Side-chain changes in a minibinder against a defensin-like protein

The target was a defensin-like protein from the legume tribe Fabeae, with the sequence: MAKCISNKIFSHVFIFVITFFTMQSTQVGASCSRIIGDCAKQNCQDTCRNFPGAAGGRGSCHYYNLCTCAFNFTPPTPKGQYACSMGLGLCDDTCDSKCCNERCAKTYVFYKATGSCMNAKERKYCICSYNN

Its binding site combined a surface of strands with neighbouring helices and loops rich in aromatic residues. The starting design was a two-helix minibinder of 64 residues: MPSEEEQELFEKIQKSIDKIFATLIKLAKEALKDSSKEIRNAVRKKLVKLQIRAYPAVIVAFSN

Predicted complex (target, then binder):
């Protein structure tokens, strides 16, 4: 058993269990995330905390210096736009915006997700958009 | 501004979540190959829902 499970898979399972347990313990109210812009252009914590129509959001710049809000309630969303977004890997020579879009749609098959590449820091990132 | 080390940890956690759910979906498909298509799809839908819910939870964890 131990030799049939790589150290990489075991490490990932252990990290997932700890993260998932912590997330279940602290996820009360958080139902949606949204990437809202470059952290260099704003105070991400303040922007998410005071977000119009969805006050009390929590912000992070850890996703490649992109301000990402986690909201307790889905914020007001203009008609025809997606309420939520998240990062799903990189765009590079092998994965452009069309590839990213297919990746998002396949990964989140029941959410009608779409994707596009966004420039952040020194790389392009695949950003998935979806409705909760 | 998060340090480079903190950003790398965030990326590792996010990549690990993606890999774990891809593995779980694959394992569920194999474990349920003798089950109805409706049951397999229901389990896959639940796993995808958990995967999507994990991302805002990671944001909250790193929002200090």
């Amino acid at each position: 058993m131990a030799k049939c499970i790589s150290n990489k898979i075991f490490s990932h399972v252990f990290i997932f269990v700890i993260t998932f347990f912590t997330m279940q313990s602290t996820q009360v109210g958080a139902s949606c995330s949204r990437i809202i812009g470059d952290c260099a252009k704003q105070n991400c914590q303040d922007t998410c905390r005071n977000f119009p129509g969805a006050a009390g959001g929590r912000g992070s710049c850890h996703y490649y210096n992109l301000c990402t809000c986690a909201f307790n309630f889905t914020p007001p969303t203009p008609k025809g736009q997606y309420a939520c977004s998240m990062g799903l890997g990189l765009c590079d020579d092998t994965c452009d915006s069309k590839c990213c879009n297919e990746r998002c749609a396949k990964t989140y098959v029941f959410y009608k997700a779409t994707g596009s590449c966004m420039n952040a820091k020194e790389r392009k990132y695949c950003i998935c958009s979806y409705n909760n | 501004m998060p340090s480079e080390e903190e950003q790398e940890l965030f990326e590792k956690i996010q990549k690990s979540i993606d890999k774990i759910f891809a593995t779980l979906i694959k394992l569920a498909k194999e474990a349920l190959k003798d089950s109805s298509k409706e049951i397999r799809n229901a389990v896959r839908k639940k796993l995808v829902k958990l995967q999507i819910r994990a991302y805002p939870a990671v944001i909250v964890a790193f929002s200090n």

All structures and effects reported here were computed by prediction, and none was measured. Each mutant was compared with its parent, the best design at that point, which was replaced only by a higher-ranked mutant.

1. The first mutant had isoleucine in place of Gln51 and proline in place of Arg53, second-helix residues that had touched target Tyr108 and Ser31, respectively. Due to these changes, the predicted interaction was undermined. The binder could not be placed reliably. Proline probably disturbed the helix, although the two changes were not separated.

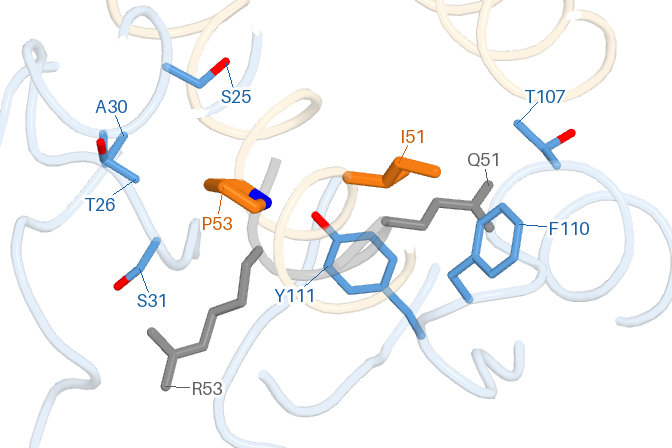
Proline in place of Arg53 and isoleucine in place of Gln51, with old side chains gray, new ones orange and target residues, including Ser31 and Thr107, blue. Here and below, any dashes link polar atoms that lie close in one sampled model; the text counts only contacts that most of the models share.

2. Phenylalanine was put in place of Pro56, which had rested against target Cys32 from the second helix. Next to the parent, this mutant was predicted to bind about equally well. The ring reached target Ser31, Cys32, Ala70 and Phe71, so filling more space here apparently offered little by itself.

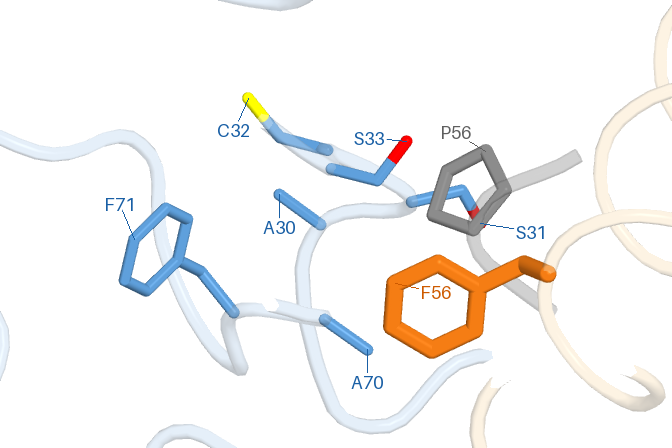
Phenylalanine in place of Pro56, with target Ser31, Cys32, Ala70 and Phe71.

3. Lysine was introduced in place of Gln51, which had lain against target Tyr108. Relative to the parent, predicted binding improved, and the change was carried forward. The lysine only grazed target Thr107, while binder Pro56 gained contact with target Ser31 and binder Val48 lost target Tyr111. These small shifts did not explain the gain.

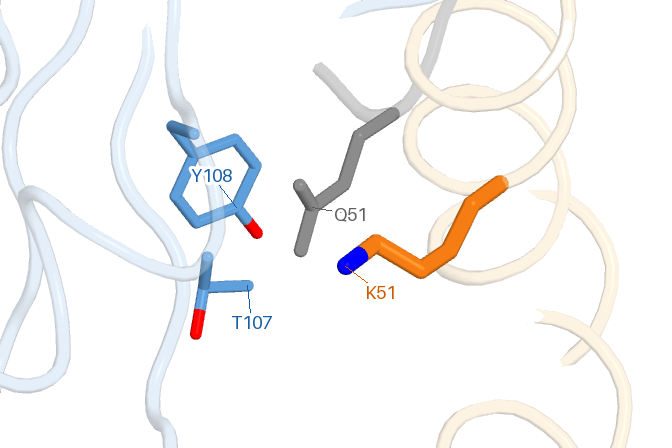
Lysine in place of Gln51, with target Thr107 and Tyr108.

4. Threonine stood in place of Phe62, which had packed against target His62 at the end of the second helix. Due to this change, the modelled interaction was weakened. No dependable arrangement of the complex emerged. A small polar side chain probably could not cover the histidine as an aromatic ring did, and threonine is also less suited to helices.

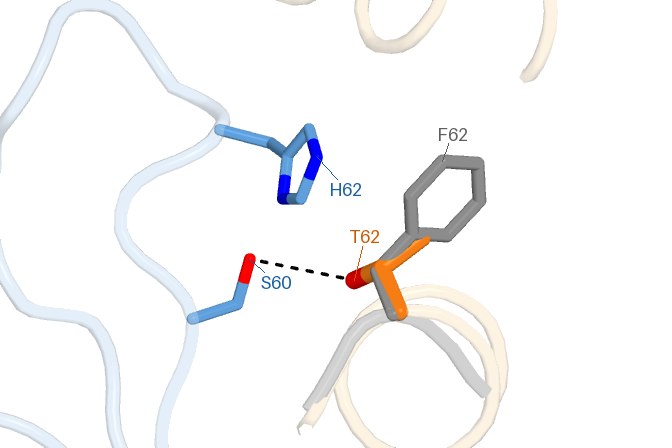
Threonine in place of binder Phe62, with target Ser60 and His62.

5. Threonine in place of Phe62 was combined with leucine in place of Pro2. Both original residues had touched target His62, and the proline also target Cys61. Relative to the parent, predicted binding deteriorated sharply. The binder's position was again uncertain. Since the loss exceeded that with threonine alone, the proline seemed to make its own contribution.

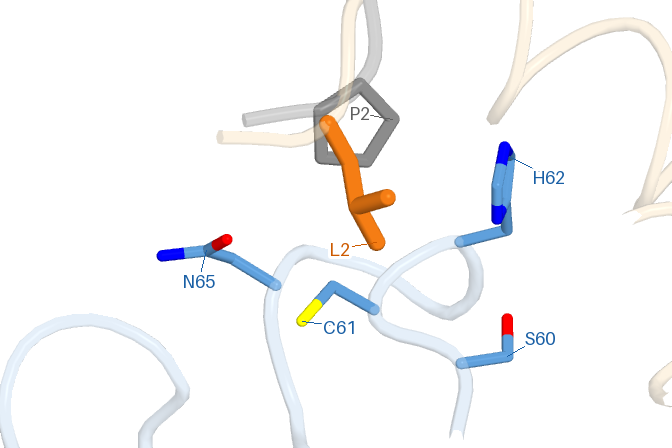
Leucine in place of Pro2, laid onto the parent's pose, with target Cys61 and His62.

6. This mutant carried valine in place of Ala28, a first-helix contact of target Phe14, and asparagine in place of Pro56, which had touched target Ser31. It was predicted to bind far better than the parent, and both changes were kept. Binder Val28 had no stable partner, whereas Asn56 hydrogen-bonded to the backbone of target Ala30 and Cys32 and packed against target Ala70. Binder Lys51 also bonded to the backbone of target Thr107, and binder Val48 regained target Tyr111. An amide pairing with exposed backbone was the likeliest explanation, though this mutant alone could not establish it.

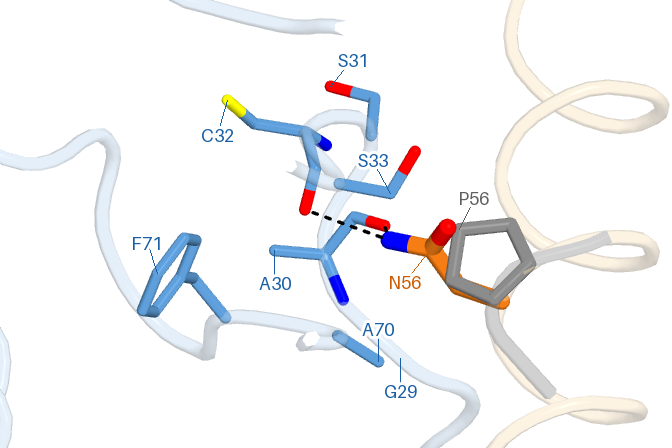
Asparagine in place of Pro56, with target Ala30, Cys32 and Ala70.

7. Valine was put in place of Arg44, a second-helix contact of target Phe110, and glutamine in place of Lys51, which had bonded to target Thr107. The predicted interaction was essentially undisturbed. Valine still met target Phe110, glutamine lost the bond, and binder Gln14 gained one to the backbone of target Gly87. Either the lysine mattered little in this setting or other contacts compensated.

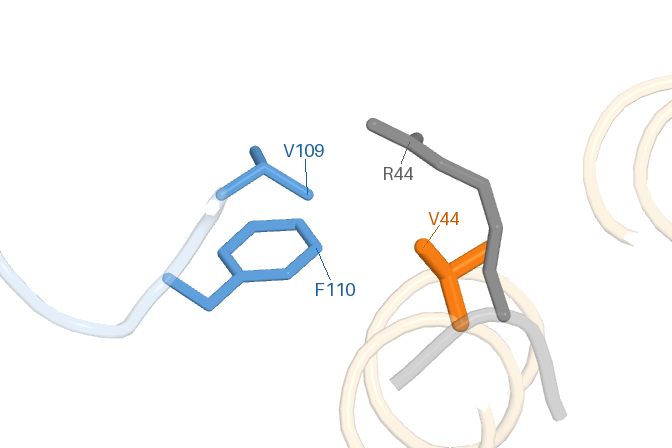
Valine in place of Arg44, with target Val109 and Phe110.

8. Proline in place of Phe10 accompanied tyrosine in place of Arg44. The phenylalanine had packed against target His62 and Tyr63, and the arginine against target Phe110. Relative to the parent, predicted binding deteriorated greatly. Tyrosine kept the arginine's partner, but proline lost target Tyr63, and binder Met1 and Pro2 lost contacts nearby. Removing a ring while distorting the first helix was the more plausible cause.

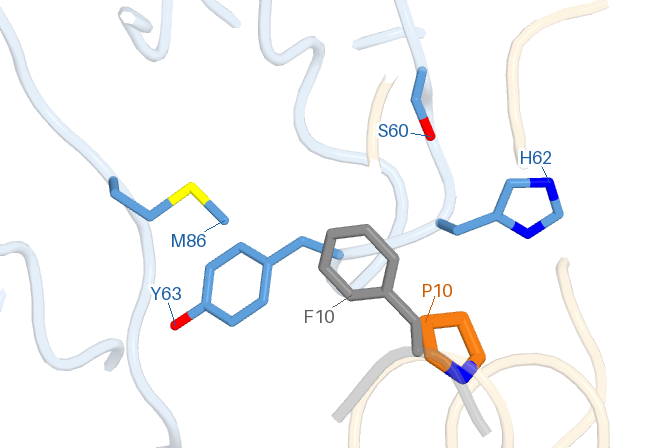
Proline in place of Phe10, with target His62 and Tyr63.

9. The second helix received lysine in place of Val48 and arginine in place of Lys49, which had touched target Tyr111 and Ser31, respectively. Next to the parent, this mutant was predicted to bind far worse. The new lysine lay against target Val109 and Phe110, the arginine only brushed target Tyr111, and binder Arg44, Lys51 and Arg53 lost packing contacts. A charge may have been poorly accommodated beside this hydrophobic loop, although either change could have contributed.

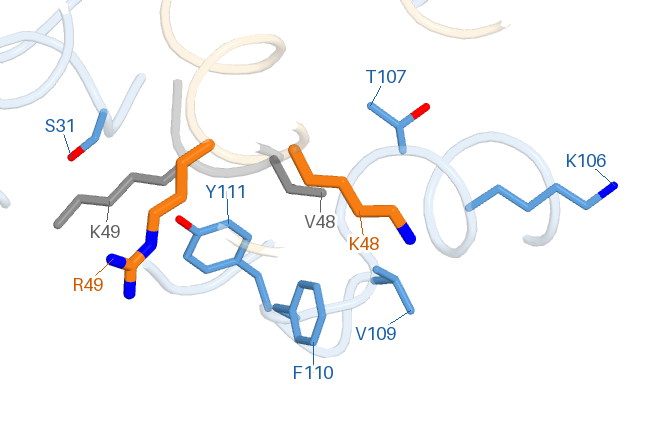
Lysine in place of Val48 and arginine in place of Lys49, with target Ser31, Val109, Phe110 and Tyr111.

10. Proline was restored in place of Asn56, which had bonded to the backbone of target Ala30 and Cys32 and touched target Ala70. Due to this single change, the predicted interaction was severely undermined. Proline, which cannot donate hydrogen bonds, merely rested on target Ala30, and binder Val48 and Ile52 lost contacts. This isolated the value of asparagine and, with the phenylalanine result, suggested that the position rewarded hydrogen bonding more than bulk.

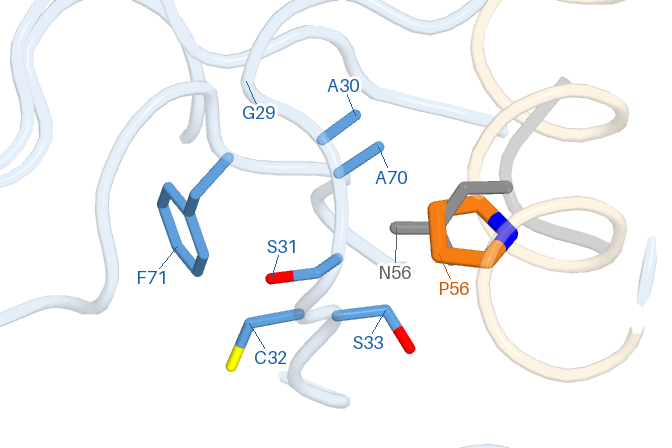
Proline in place of Asn56, with target Ala30, Cys32 and Ala70.

11. Leucine in place of Lys49 was paired with threonine in place of Ile52. Both original residues had touched target Ser31, and the isoleucine also target Tyr108, Tyr111 and Tyr130. Relative to the parent, predicted binding declined. Leucine made only glancing contacts, threonine retained only target Ser31 and Tyr108, and binder Lys51 lost its hydrogen bond. The tyrosine cluster probably preferred the larger, nonpolar isoleucine, though that change was not tested alone.

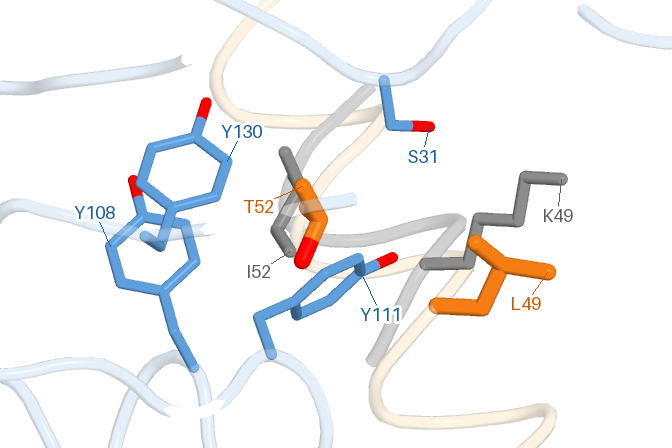
Threonine in place of Ile52 and leucine in place of Lys49, with target Ser31, Tyr108, Tyr111 and Tyr130.

12. The first helix received isoleucine in place of Gln7, which had touched target His62, and alanine in place of Val28, which had no consistent partner. This mutant was predicted to bind better than the parent, and succeeded it with both changes. Isoleucine packed against target His62 and Tyr64, binder Met1 reached target Ala40, and the alanine made no lasting contact. Nonpolar packing on the aromatic loop was the likely, but unisolated, source of the gain.

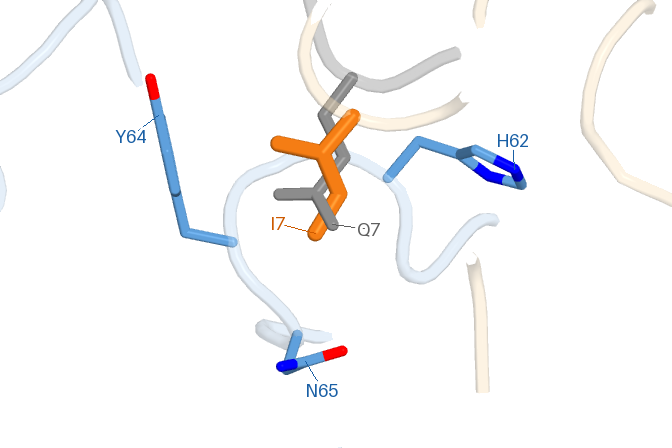
Isoleucine in place of Gln7, with target His62 and Tyr64.

13. Tyrosine was put in place of Glu6, which had grazed target His62, and proline in place of Arg53, which by then lay against target Thr26. Due to these changes, the modelled interaction was greatly weakened. No reliable complex was obtained, as with the earlier proline at this position. Disruption of the second helix would fit both results, although each involved another change.

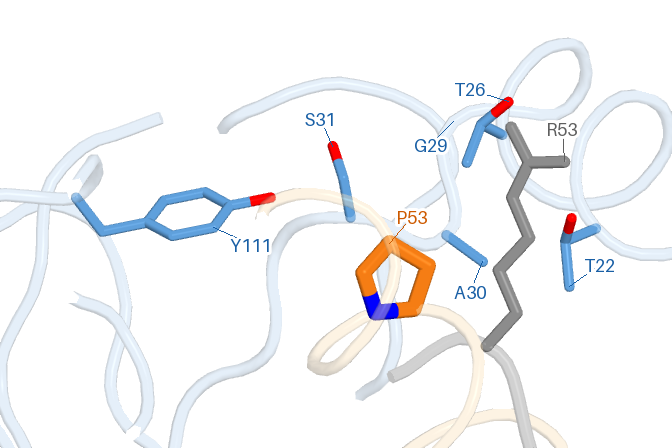
Proline in place of Arg53, with target Thr26 and Ser31.

14. Asparagine stood in place of Asp18, a first-helix residue in marginal contact with target Thr107. Relative to the parent, predicted binding persisted almost unchanged. The asparagine was equally peripheral, suggesting that the negative charge there mattered little.

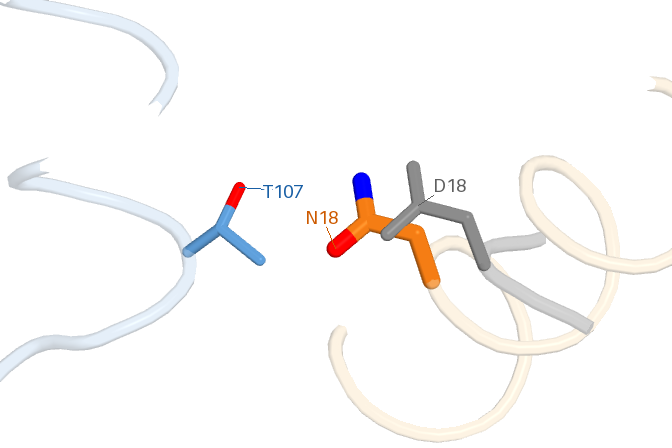
Asparagine in place of Asp18, with target Thr107.

15. The second helix carried arginine in place of Lys46 and isoleucine in place of Leu50. The lysine had skimmed target Thr22, and the leucine had packed against it. Next to the parent, the mutant was expected to bind about equally well. Arginine remained marginal, isoleucine added target Phe21, and binder Ile59 lost target Ser60. Preserving charge and hydrophobicity probably accounted for the tolerance.

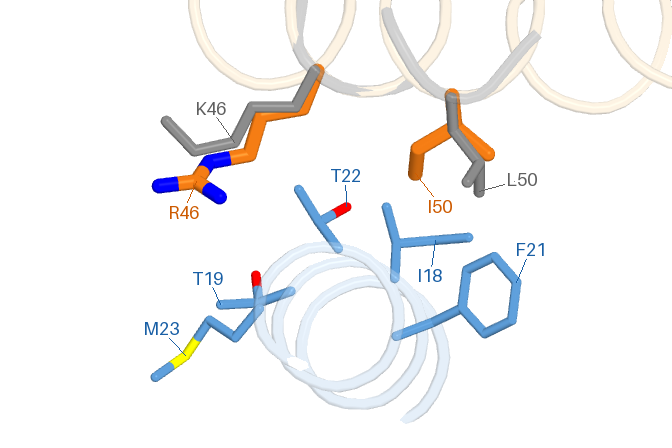
Isoleucine in place of Leu50 and arginine in place of Lys46, with target Phe21 and Thr22.

16. Aspartate in place of Pro2 accompanied leucine in place of Arg44. The proline had touched target Cys61 and His62, and the arginine target Val109 and Phe110. Due to this pair, the predicted interaction was strongly undermined. Aspartate found no stable partner, leucine kept only target Phe110, and binder Met1 and Val48 lost contacts. Earlier mutants pointed to the loss of proline as the likelier cause, but leucine could not be excluded.

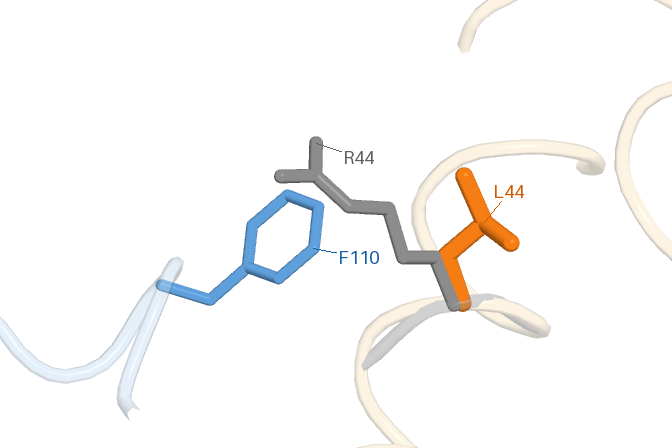
Leucine in place of Arg44, with the parent laid onto the new pose and target Phe110 drawn.

17. Valine was put in place of both Ala28, which lacked a regular partner, and Asn41, which had brushed target Phe110. Relative to the parent, predicted binding remained much the same. Neither valine engaged the target more closely. Position 28 thus seemed indifferent to this exchange, supporting binder Ile7 as the source of the gain in mutant 12.

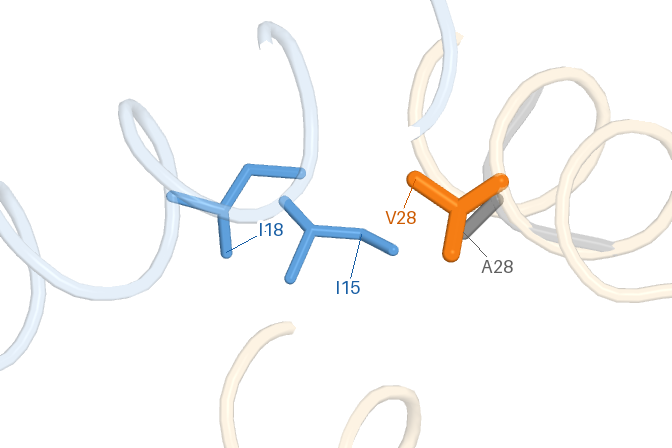
Valine in place of Ala28, with target Ile15 and Ile18.

18. Aspartate in place of Tyr55 was combined with glutamine in place of Ile59. The tyrosine had covered target Met86, Thr107 and Tyr108, and the isoleucine target Gly59, Ser60, Thr68, Ala70 and Met86. Next to the parent, this mutant was predicted to bind far worse. Aspartate touched target Met86 and hydrogen-bonded to target Tyr108, while glutamine retained only target Thr68. New polar contacts apparently could not repay the lost packing, though the share of each change was unknown.

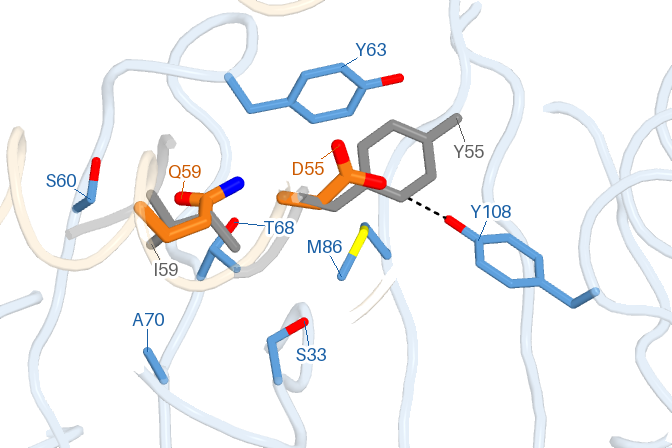
Aspartate in place of Tyr55 and glutamine in place of Ile59, with target Thr68, Ala70, Met86 and Tyr108.

The best design overall was mutant 12, predicted to bind far better than the start. It carried isoleucine in place of Gln7, lysine in place of Gln51 and asparagine in place of Pro56: MPSEEEIELFEKIQKSIDKIFATLIKLAKEALKDSSKEIRNAVRKKLVKLKIRAYNAVIVAFSN

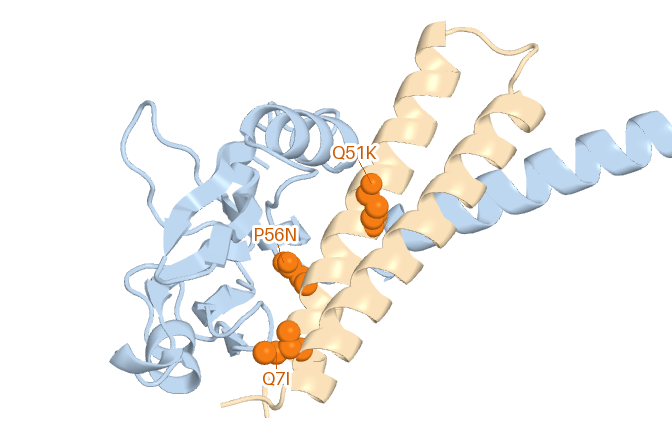
The final complex, with the target pale blue, the binder pale orange and side chains differing from the start as orange spheres.

The predictions favored a binder that combined broad nonpolar packing with well-placed hydrogen bonds. The clearest preference was for asparagine at binder position 56, facing the target backbone around Cys32. Single changes also supported phenylalanine at position 62, against target His62, and lysine at 51, although the lysine's advantage appeared to depend on context.

Paired changes gave less direct support to binder Pro2, Ile7 and Phe10 around the target's His62 loop, binder Val48 and Ile52 against the aromatic patch around target Tyr111, and binder Tyr55 and Ile59 over target Met86 and its neighbours. Binder positions 18, 28, 41, 46 and 50 appeared to tolerate the changes tried. The predictions disfavored introducing proline into either helix, replacing binder Pro2, and putting charged or polar side chains at the hydrophobic contacts.